The target is an HPr family phosphocarrier protein from Oceanobacillus.

Target sequence: MDKIGSYKIKLNDNMHMKEVLKLHQIASNCSSNIYLYREQMIADTKNLPKLLSFFLTTSADQTFSMIIDGENAEKDHKEITSFLERDTINVLYEADYHINEDESIVI

Starting nanobody, numbered sequentially along the chain: EVQLVESGGGLVQPGGSLRLSCAASRFNVGFVLTYWVRQAPGKGLEWVSEISEGEGTTKYPDSVKGRFTISRDNAKNTLYLQMNSLRPEDTAVYYCAARGVLFVGRKLYGPEDYRGQGTLVTVSS

This is the structural model for those sequences.
């Protein structure tokens, strides 16, 4: 059974370049795949140009999902959760999905 | 399988009201963008309402604003379209739809749109 986690996020203000670069650094060190998803756009956080484009086109007060596909070491999990505690970020809720390898789900 | 099943269509007189329902499976209506589109005879698809994931911001085009209301019931995993003050030009097949990312065997696809089979609304004297 595979684990997929999701955070629903609302920005309180625009993300600064420094914050985007920090998220990229965190994601690049994780064993999981971390995606940001909003309406018509999905960004792999390990792909810096896509990540930058995602945040450049996301307004304050818009919501988006951070999708975490896979397990992370405790250290990396703590870095993700610490990043989400920034003043620019408001986590509205969190969901976990457990699916069999053959199953499909829309998030 | 991801499914959207519309119901509640029928024949109604001008000025009347009708409530459409859409039962969803294999996703949560509150976690994805959901919307209604319609197709009048001989016409293309027309977007008529949407409700955002999360906070549930609703949007409508001018053609239905003030007459149609989209809503959802997360506990029943059901999307609704309340249609009031119906006019003959509202005659169409109405489809509920969703947009999200699909995971199949840990592989990510999307974003994609998913649409039901439709339910016919006829507004006629």
């Amino acid at each position: 059974m595979d684990k997929i986690g999701s955070y629903k996020i609302k920005l309180n203000d625009n993300m600064h370049m420094k914050e985007v670069l920090k998220l990229h650094q965190i994601a690049s060190n994780c064993s999981s795949n971390i995606y940001l998803y909003r309406e018509q756009m999905i960004a792999d956080t390990k792909n810096l140009p896509k990540l930058l484009s995602f945040f450049l086109t996301t307004s304050a007060d818009q919501t988006f999902s951070m999708i975490i596909d896979g397990e992370n070491a405790e250290k990396d999990h703590k870095e993700i959760t610490s990043f989400l505690e920034r003043d620019t970020i408001n986590v509205l809720y969190e969901a976990d999905y457990h699916i069999n390898e053959d199953e499909s789900i829309v998030i | 399988e991801v499914q959207l099943v519309e119901s509640g269509g029928g024949l109604v007189q001008p000025g009347g009201s009708l409530r459409l329902s859409c039962a969803a499976s294999r996703f949560n209506v509150g976690f994805v963008l959901t919307y209604w589109v319609r197709q009048a005879p001989g016409k293309g698809l027309e977007w008529v309402s949407e409700i955002s994931e999360g906070e549930g911001t609703t949007k409508y085009p001018d053609s239905v604003k003030g007459r149609f209301t989209i809503s959802r019931d997360n506990a029943k995993n059901t999307l609704y379209l309340q249609m009031n003050s119906l006019r003959p030009e509202d005659t169409a097949v109405y489809y509920c739809a969703a947009r999200g990312v699909l995971f199949v065997g840990r592989k990510l696809y999307g974003p994609e749109d998913y649409r039901g089979q439709g339910t016919l609304v006829t507004v006629s004297s």

Nothing here is measured in a laboratory: the structures are predicted, and every outcome is computed from them.

The first variant carries F103P in CDR3, and its predicted binding is much weaker than that of its parent, the starting nanobody. Binder Phe103 rests against the target's Ile4, Ile67, Asp69 and Ile107, and its backbone hydrogen-bonds to that of target Ile105. With proline, no reliable binding pose emerges. Proline is smaller, lacks an amide hydrogen and restricts the backbone, so it may disrupt both the packing and the pairing.

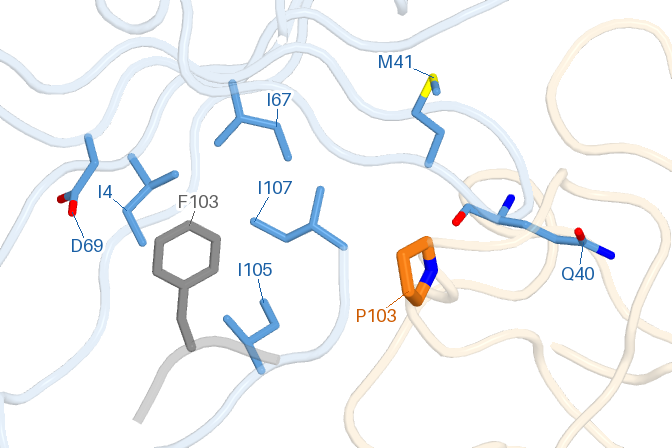
F103P is overlaid on the parent's pose, with the old side chain in gray, the new one in orange and target residues, including Ile4, Ile67 and Ile105, in blue. Each close-up shows one of several predicted models, with close polar atoms joined by dashes; only those that persist from model to model count as bonds in the text.

G100E, also in CDR3, is expected to reduce affinity sharply. Binder Gly100 only grazes the target's Tyr37, Val106 and Ile107, and the variant cannot be placed with confidence. A plausible reading is that this largely nonpolar spot has no room for a long, charged side chain.

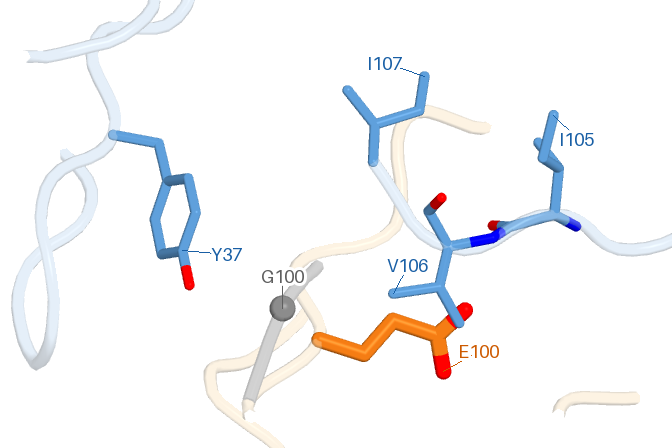
G100E is overlaid on the parent's pose beside target Tyr37, Val106 and Ile107.

In CDR1, F27Y leaves predicted affinity about the same, and the parent is retained. Either ring lies against target Val106, so the added hydroxyl appears to be tolerated. Binder Val32 gains contact with Val106 too, and binder Gly105 forms a backbone hydrogen bond with target Glu103, without evident benefit.

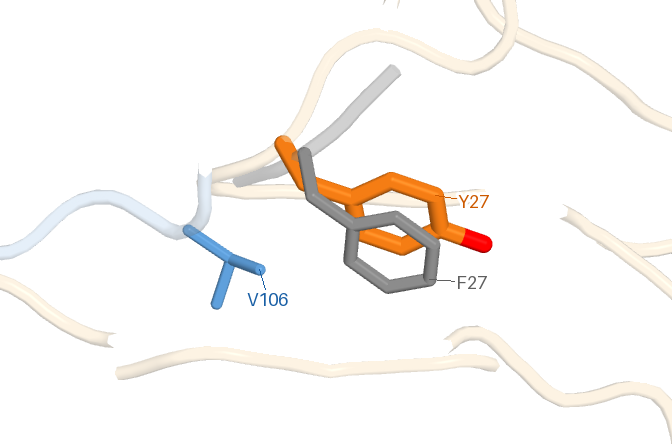
F27Y is shown next to target Val106.

Predicted binding is weaker with F103S. The aromatic ring that lay among the target's isoleucines gives way to a small polar group, and the pose becomes uncertain. Because serine keeps the amide hydrogen that proline lacks, the result suggests that the side chain itself matters here.

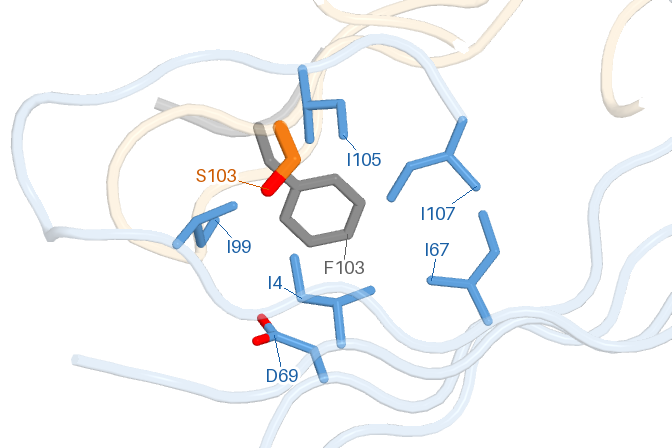
F103S is shown among target Ile4, Ile67, Asp69 and Ile107.

The calculation is essentially indifferent to R106Q in CDR3, which is not carried forward. Binder Arg106 forms salt bridges with the target's Asp2 and Asp69, whereas glutamine stays against Asp2 and hydrogen-bonds to it. A neutral polar side chain thus seems adequate beside this acidic patch.

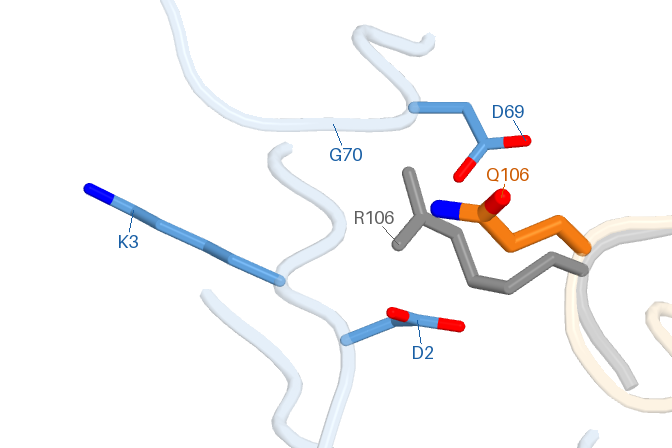
R106Q is shown with target Asp2 and Asp69.

V32W in CDR1 makes the nanobody less likely to bind, by the model. The parent's Val32 sits against Ile107, the target's C-terminal residue, but the tryptophan variant has no dependable pose. Both side chains are hydrophobic, which points to bulk as the probable difficulty.

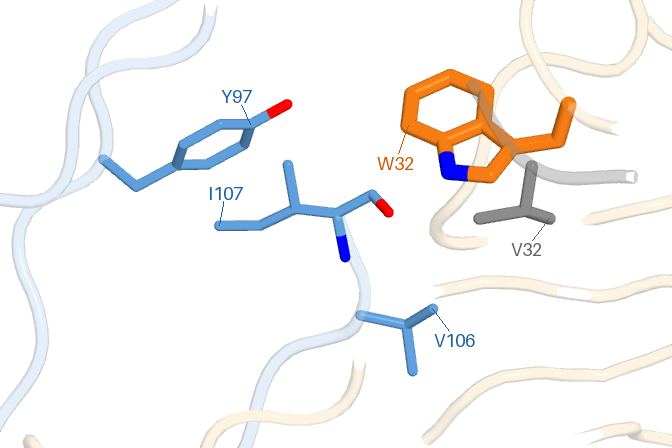
V32W is shown near target Tyr97, Val106 and Ile107.

With F103I, predicted affinity is roughly unchanged, and the parent stays. Isoleucine keeps the packing against target Ile4 and Ile107 and the backbone bond to Ile105. It gives up target Asp69 and Ile67, but binder Val101 and Leu108 now reach Ile67. An aromatic ring is apparently dispensable if the replacement is hydrophobic and large enough.

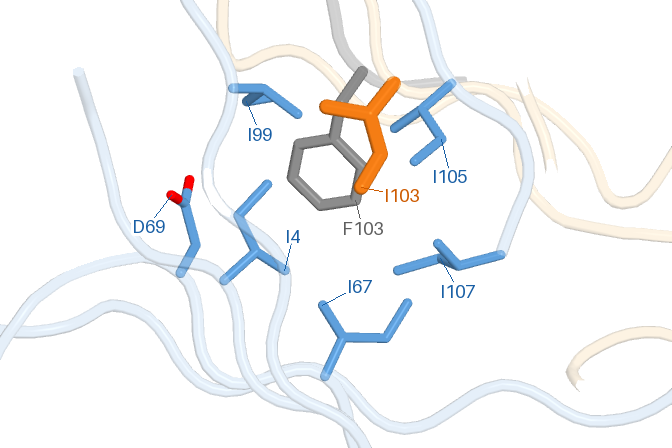
F103I is shown among target Ile4, Ile67, Ile105 and Ile107.

Predicted affinity is lower for G100I. In place of glycine's light contact with target Tyr37, Val106 and Ile107, there is no trustworthy arrangement of the two chains. Since a nonpolar and a charged replacement are both disfavored, the position probably depends on glycine's small size or backbone freedom.

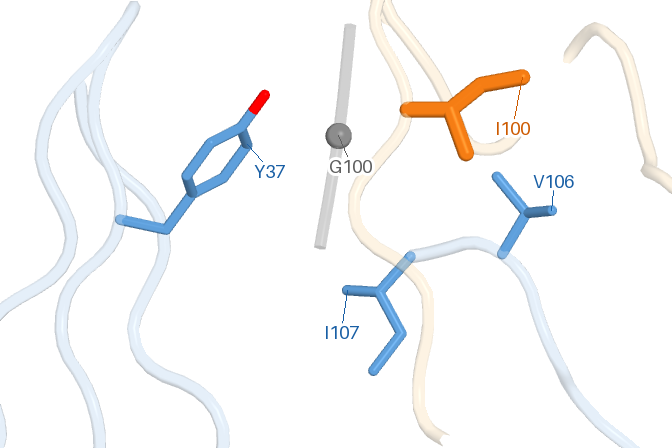
G100I is shown beside target Tyr37, Val106 and Ile107.

V101E, at the next CDR3 position, is expected to reduce affinity. Binder Val101 nestles against target Tyr37 and Ile107 and pairs with the backbone of the latter. The glutamate variant yields no convincing complex, perhaps because burying a carboxylate among these side chains costs it favorable interactions with water.

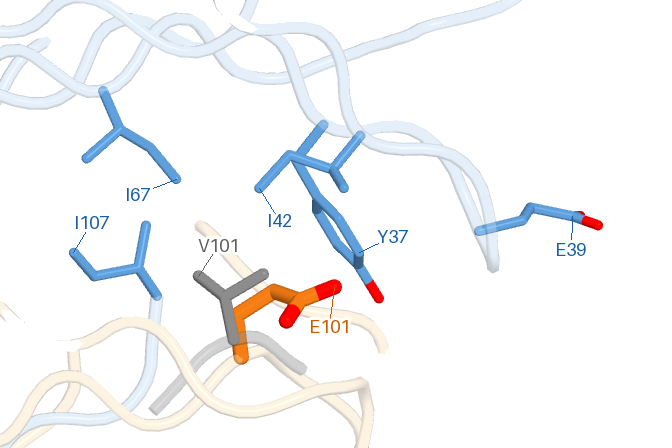
V101E is shown with target Tyr37, Ile42, Ile67 and Ile107.

L102A in CDR3 makes little difference to predicted binding and is not adopted. Binder Leu102 merely brushes the target's Ser104, Ile105 and Val106, and alanine still skims Ile105 and Val106, while binder Val104 gains contact with target Ser104. The leucine side chain seems to contribute little.

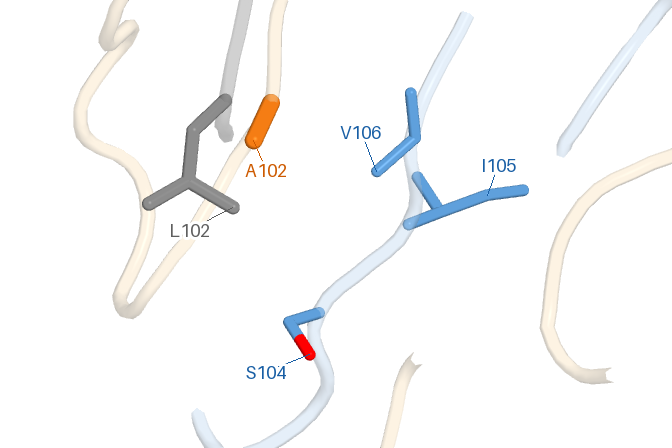
L102A is shown alongside target Ser104, Ile105 and Val106.

The double substitution V32Y+V101I is disfavored by the calculation. Both binder valines touch target Ile107 in the parent, and with both enlarged the model cannot settle on a pose. Crowding would be consistent with V32W, but the effect cannot be assigned to either substitution alone.

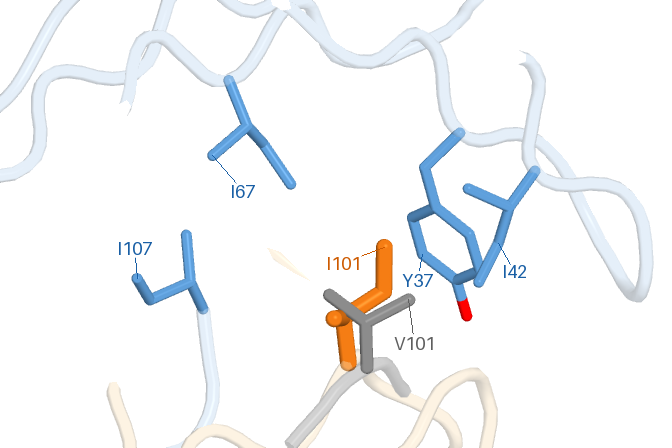
V101I is shown with target Tyr37, Ile42, Ile67 and Ile107.

Predicted binding is stronger with E53P+G105R, which becomes the parent. In CDR2, Glu53 lay against target Lys8, whereas Pro53 makes only glancing contact with target Tyr93. In CDR3, Gly105's backbone hydrogen bond with target Glu101 gives way to a salt bridge from Arg105 to target Asp102. Binder Phe103 also shifts from target Ile67 and Ile107 toward Ile99. A positive charge should suit this acidic target loop, although neither substitution is tested separately.

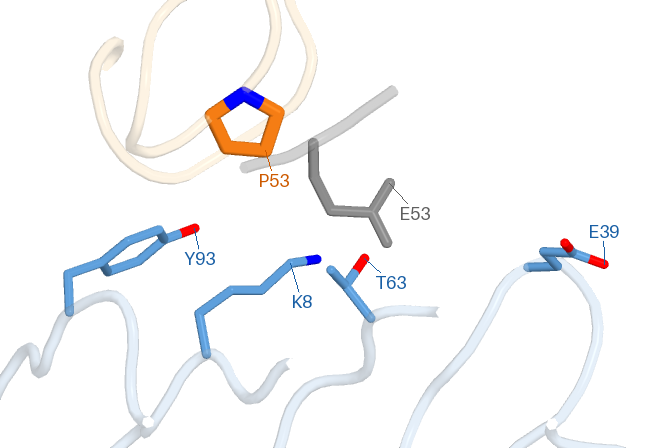
E53P is shown near target Lys8 and Tyr93.

On this parent, L102Y gives much lower predicted affinity. Tyrosine packs against target Val106, which leucine hardly reached. Meanwhile binder Phe103 moves from target Ile99 back to Ile67 and Ile107, binder Arg26 loses its packing with target Glu103, and binder Leu108 loses target Ile67. The larger ring may displace the loop, but these contacts do not clearly explain so large an effect.

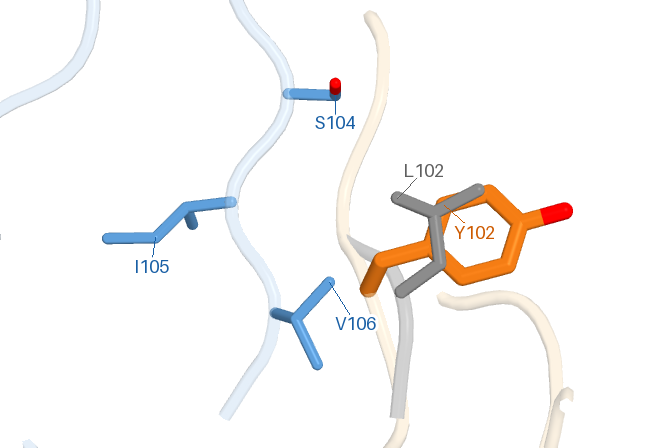
L102Y is shown alongside target Ser104, Ile105 and Val106.

The F103V variant is less likely to bind, by the model. The parent's Phe103 meets target Ile4, Asp69, Ile99 and Ile105. Valine keeps the backbone bond to Ile105 but packs only against Ile4 and Ile107, and binder Arg106 loses its salt bridge to target Asp69. Valine may be just too small, though isoleucine was tolerated in a different parent, so the comparison is imperfect.

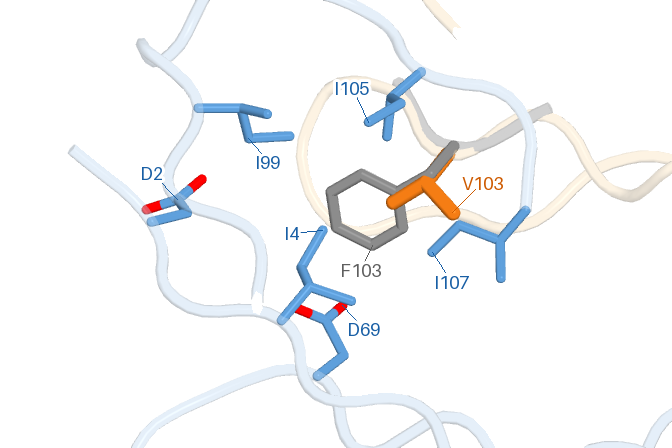
F103V is shown among target Ile4, Asp69, Ile99, Ile105 and Ile107.

F27M is expected to enhance affinity and is carried forward. Methionine lies against target Val106, as phenylalanine did, and binder Arg99 gains a hydrogen bond to the backbone of target Glu39. A flexible side chain may fit Val106 better than either aromatic ring, but the unchanged local contact leaves the cause uncertain.

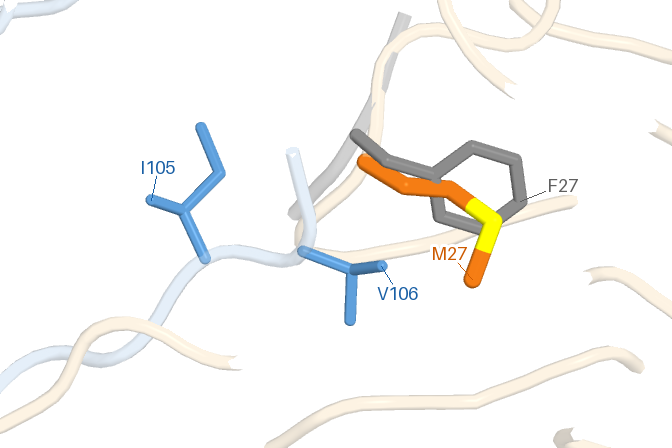
F27M is shown next to target Ile105 and Val106.

For R26N+V101I, predicted binding is weaker. In CDR1, Arg26 forms a salt bridge with target Glu103. Asparagine loses it, hydrogen-bonds to the backbone of target Ser104 and keeps the backbone pairing with target Val106. Binder Ile101 adds target Ile67 to valine's contacts with Tyr37 and Ile42. The lost charge pair or crowding at position 101 could be responsible, and the paired change cannot distinguish them.

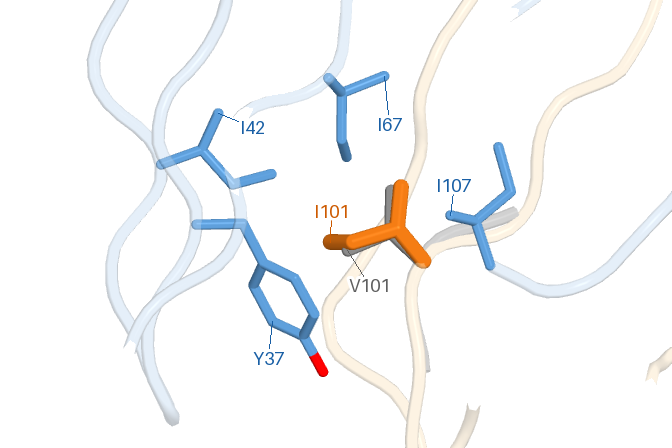
V101I is shown amid target Tyr37, Ile42, Ile67 and Ile107.

With F31M in CDR1, predicted affinity is much higher, and the substitution is kept. Phe31 rested on target Tyr93 and Ala95. Methionine retains Tyr93 and lies along the target strand at Ser6, Tyr7 and Lys8, with a hydrogen bond from its backbone to Lys8. Binder Asn28 now contacts target Ala95 and Tyr97. The slender, flexible side chain probably lets CDR1 settle more closely onto the target's strands.

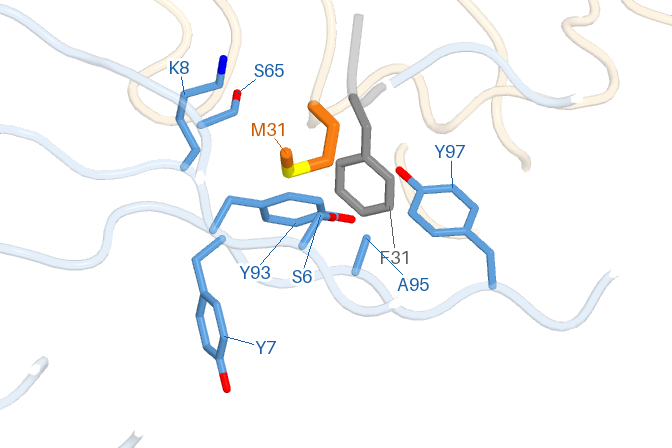
F31M is shown with target Ser6, Tyr7, Lys8, Tyr93 and Ala95.

The highest-ranked design of the series is F27M+F31M+E53P+G105R, whose predicted binding is much stronger than that of the starting nanobody.

Final sequence: EVQLVESGGGLVQPGGSLRLSCAASRMNVGMVLTYWVRQAPGKGLEWVSEISPGEGTTKYPDSVKGRFTISRDNAKNTLYLQMNSLRPEDTAVYYCAARGVLFVRRKLYGPEDYRGQGTLVTVSS

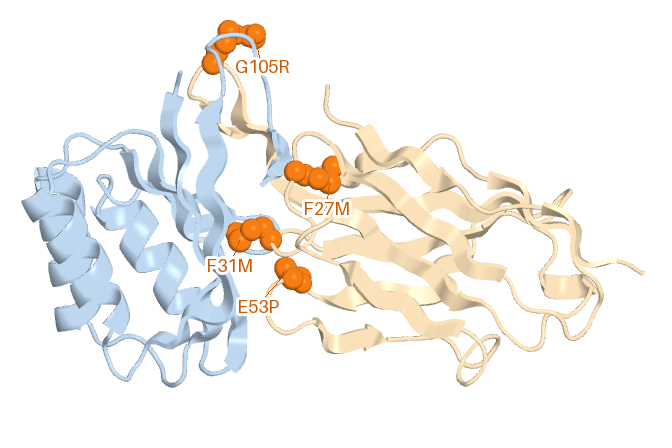
The whole final complex is shown with the target in pale blue, the binder in pale orange and the side chains that differ from the start as orange spheres.

The predictions favor a binder that pairs its backbone with the target's C-terminal strand and surrounds that strand with well-fitted hydrophobic side chains. Binder residues 26, 101 and 103 hydrogen-bond to target Val106, Ile107 and Ile105, respectively. In CDR3, the preferred residues are glycine at 100, valine at 101 and a sizable hydrophobic residue, phenylalanine or isoleucine, at 103, while 102 accepts leucine or alanine. In CDR1, the calculation favors valine at 32 and methionine at 27 and especially 31.

Around this core, binder Arg26, Glu55 and Arg106 meet opposite charges on target Glu103, Lys10 and Asp69, although glutamine serves about as well at 106. Pro53 and Arg105 are supported only as a pair, and the Arg105 salt bridge is absent from the final predicted complex.

The predictions argue against proline, serine or valine at binder position 103, glutamate or isoleucine at 100, glutamate at 101, and bulky aromatic rings at 32 or 102. Isoleucine at 101 also warrants caution, since both variants containing it are disfavored, though it is never tested alone.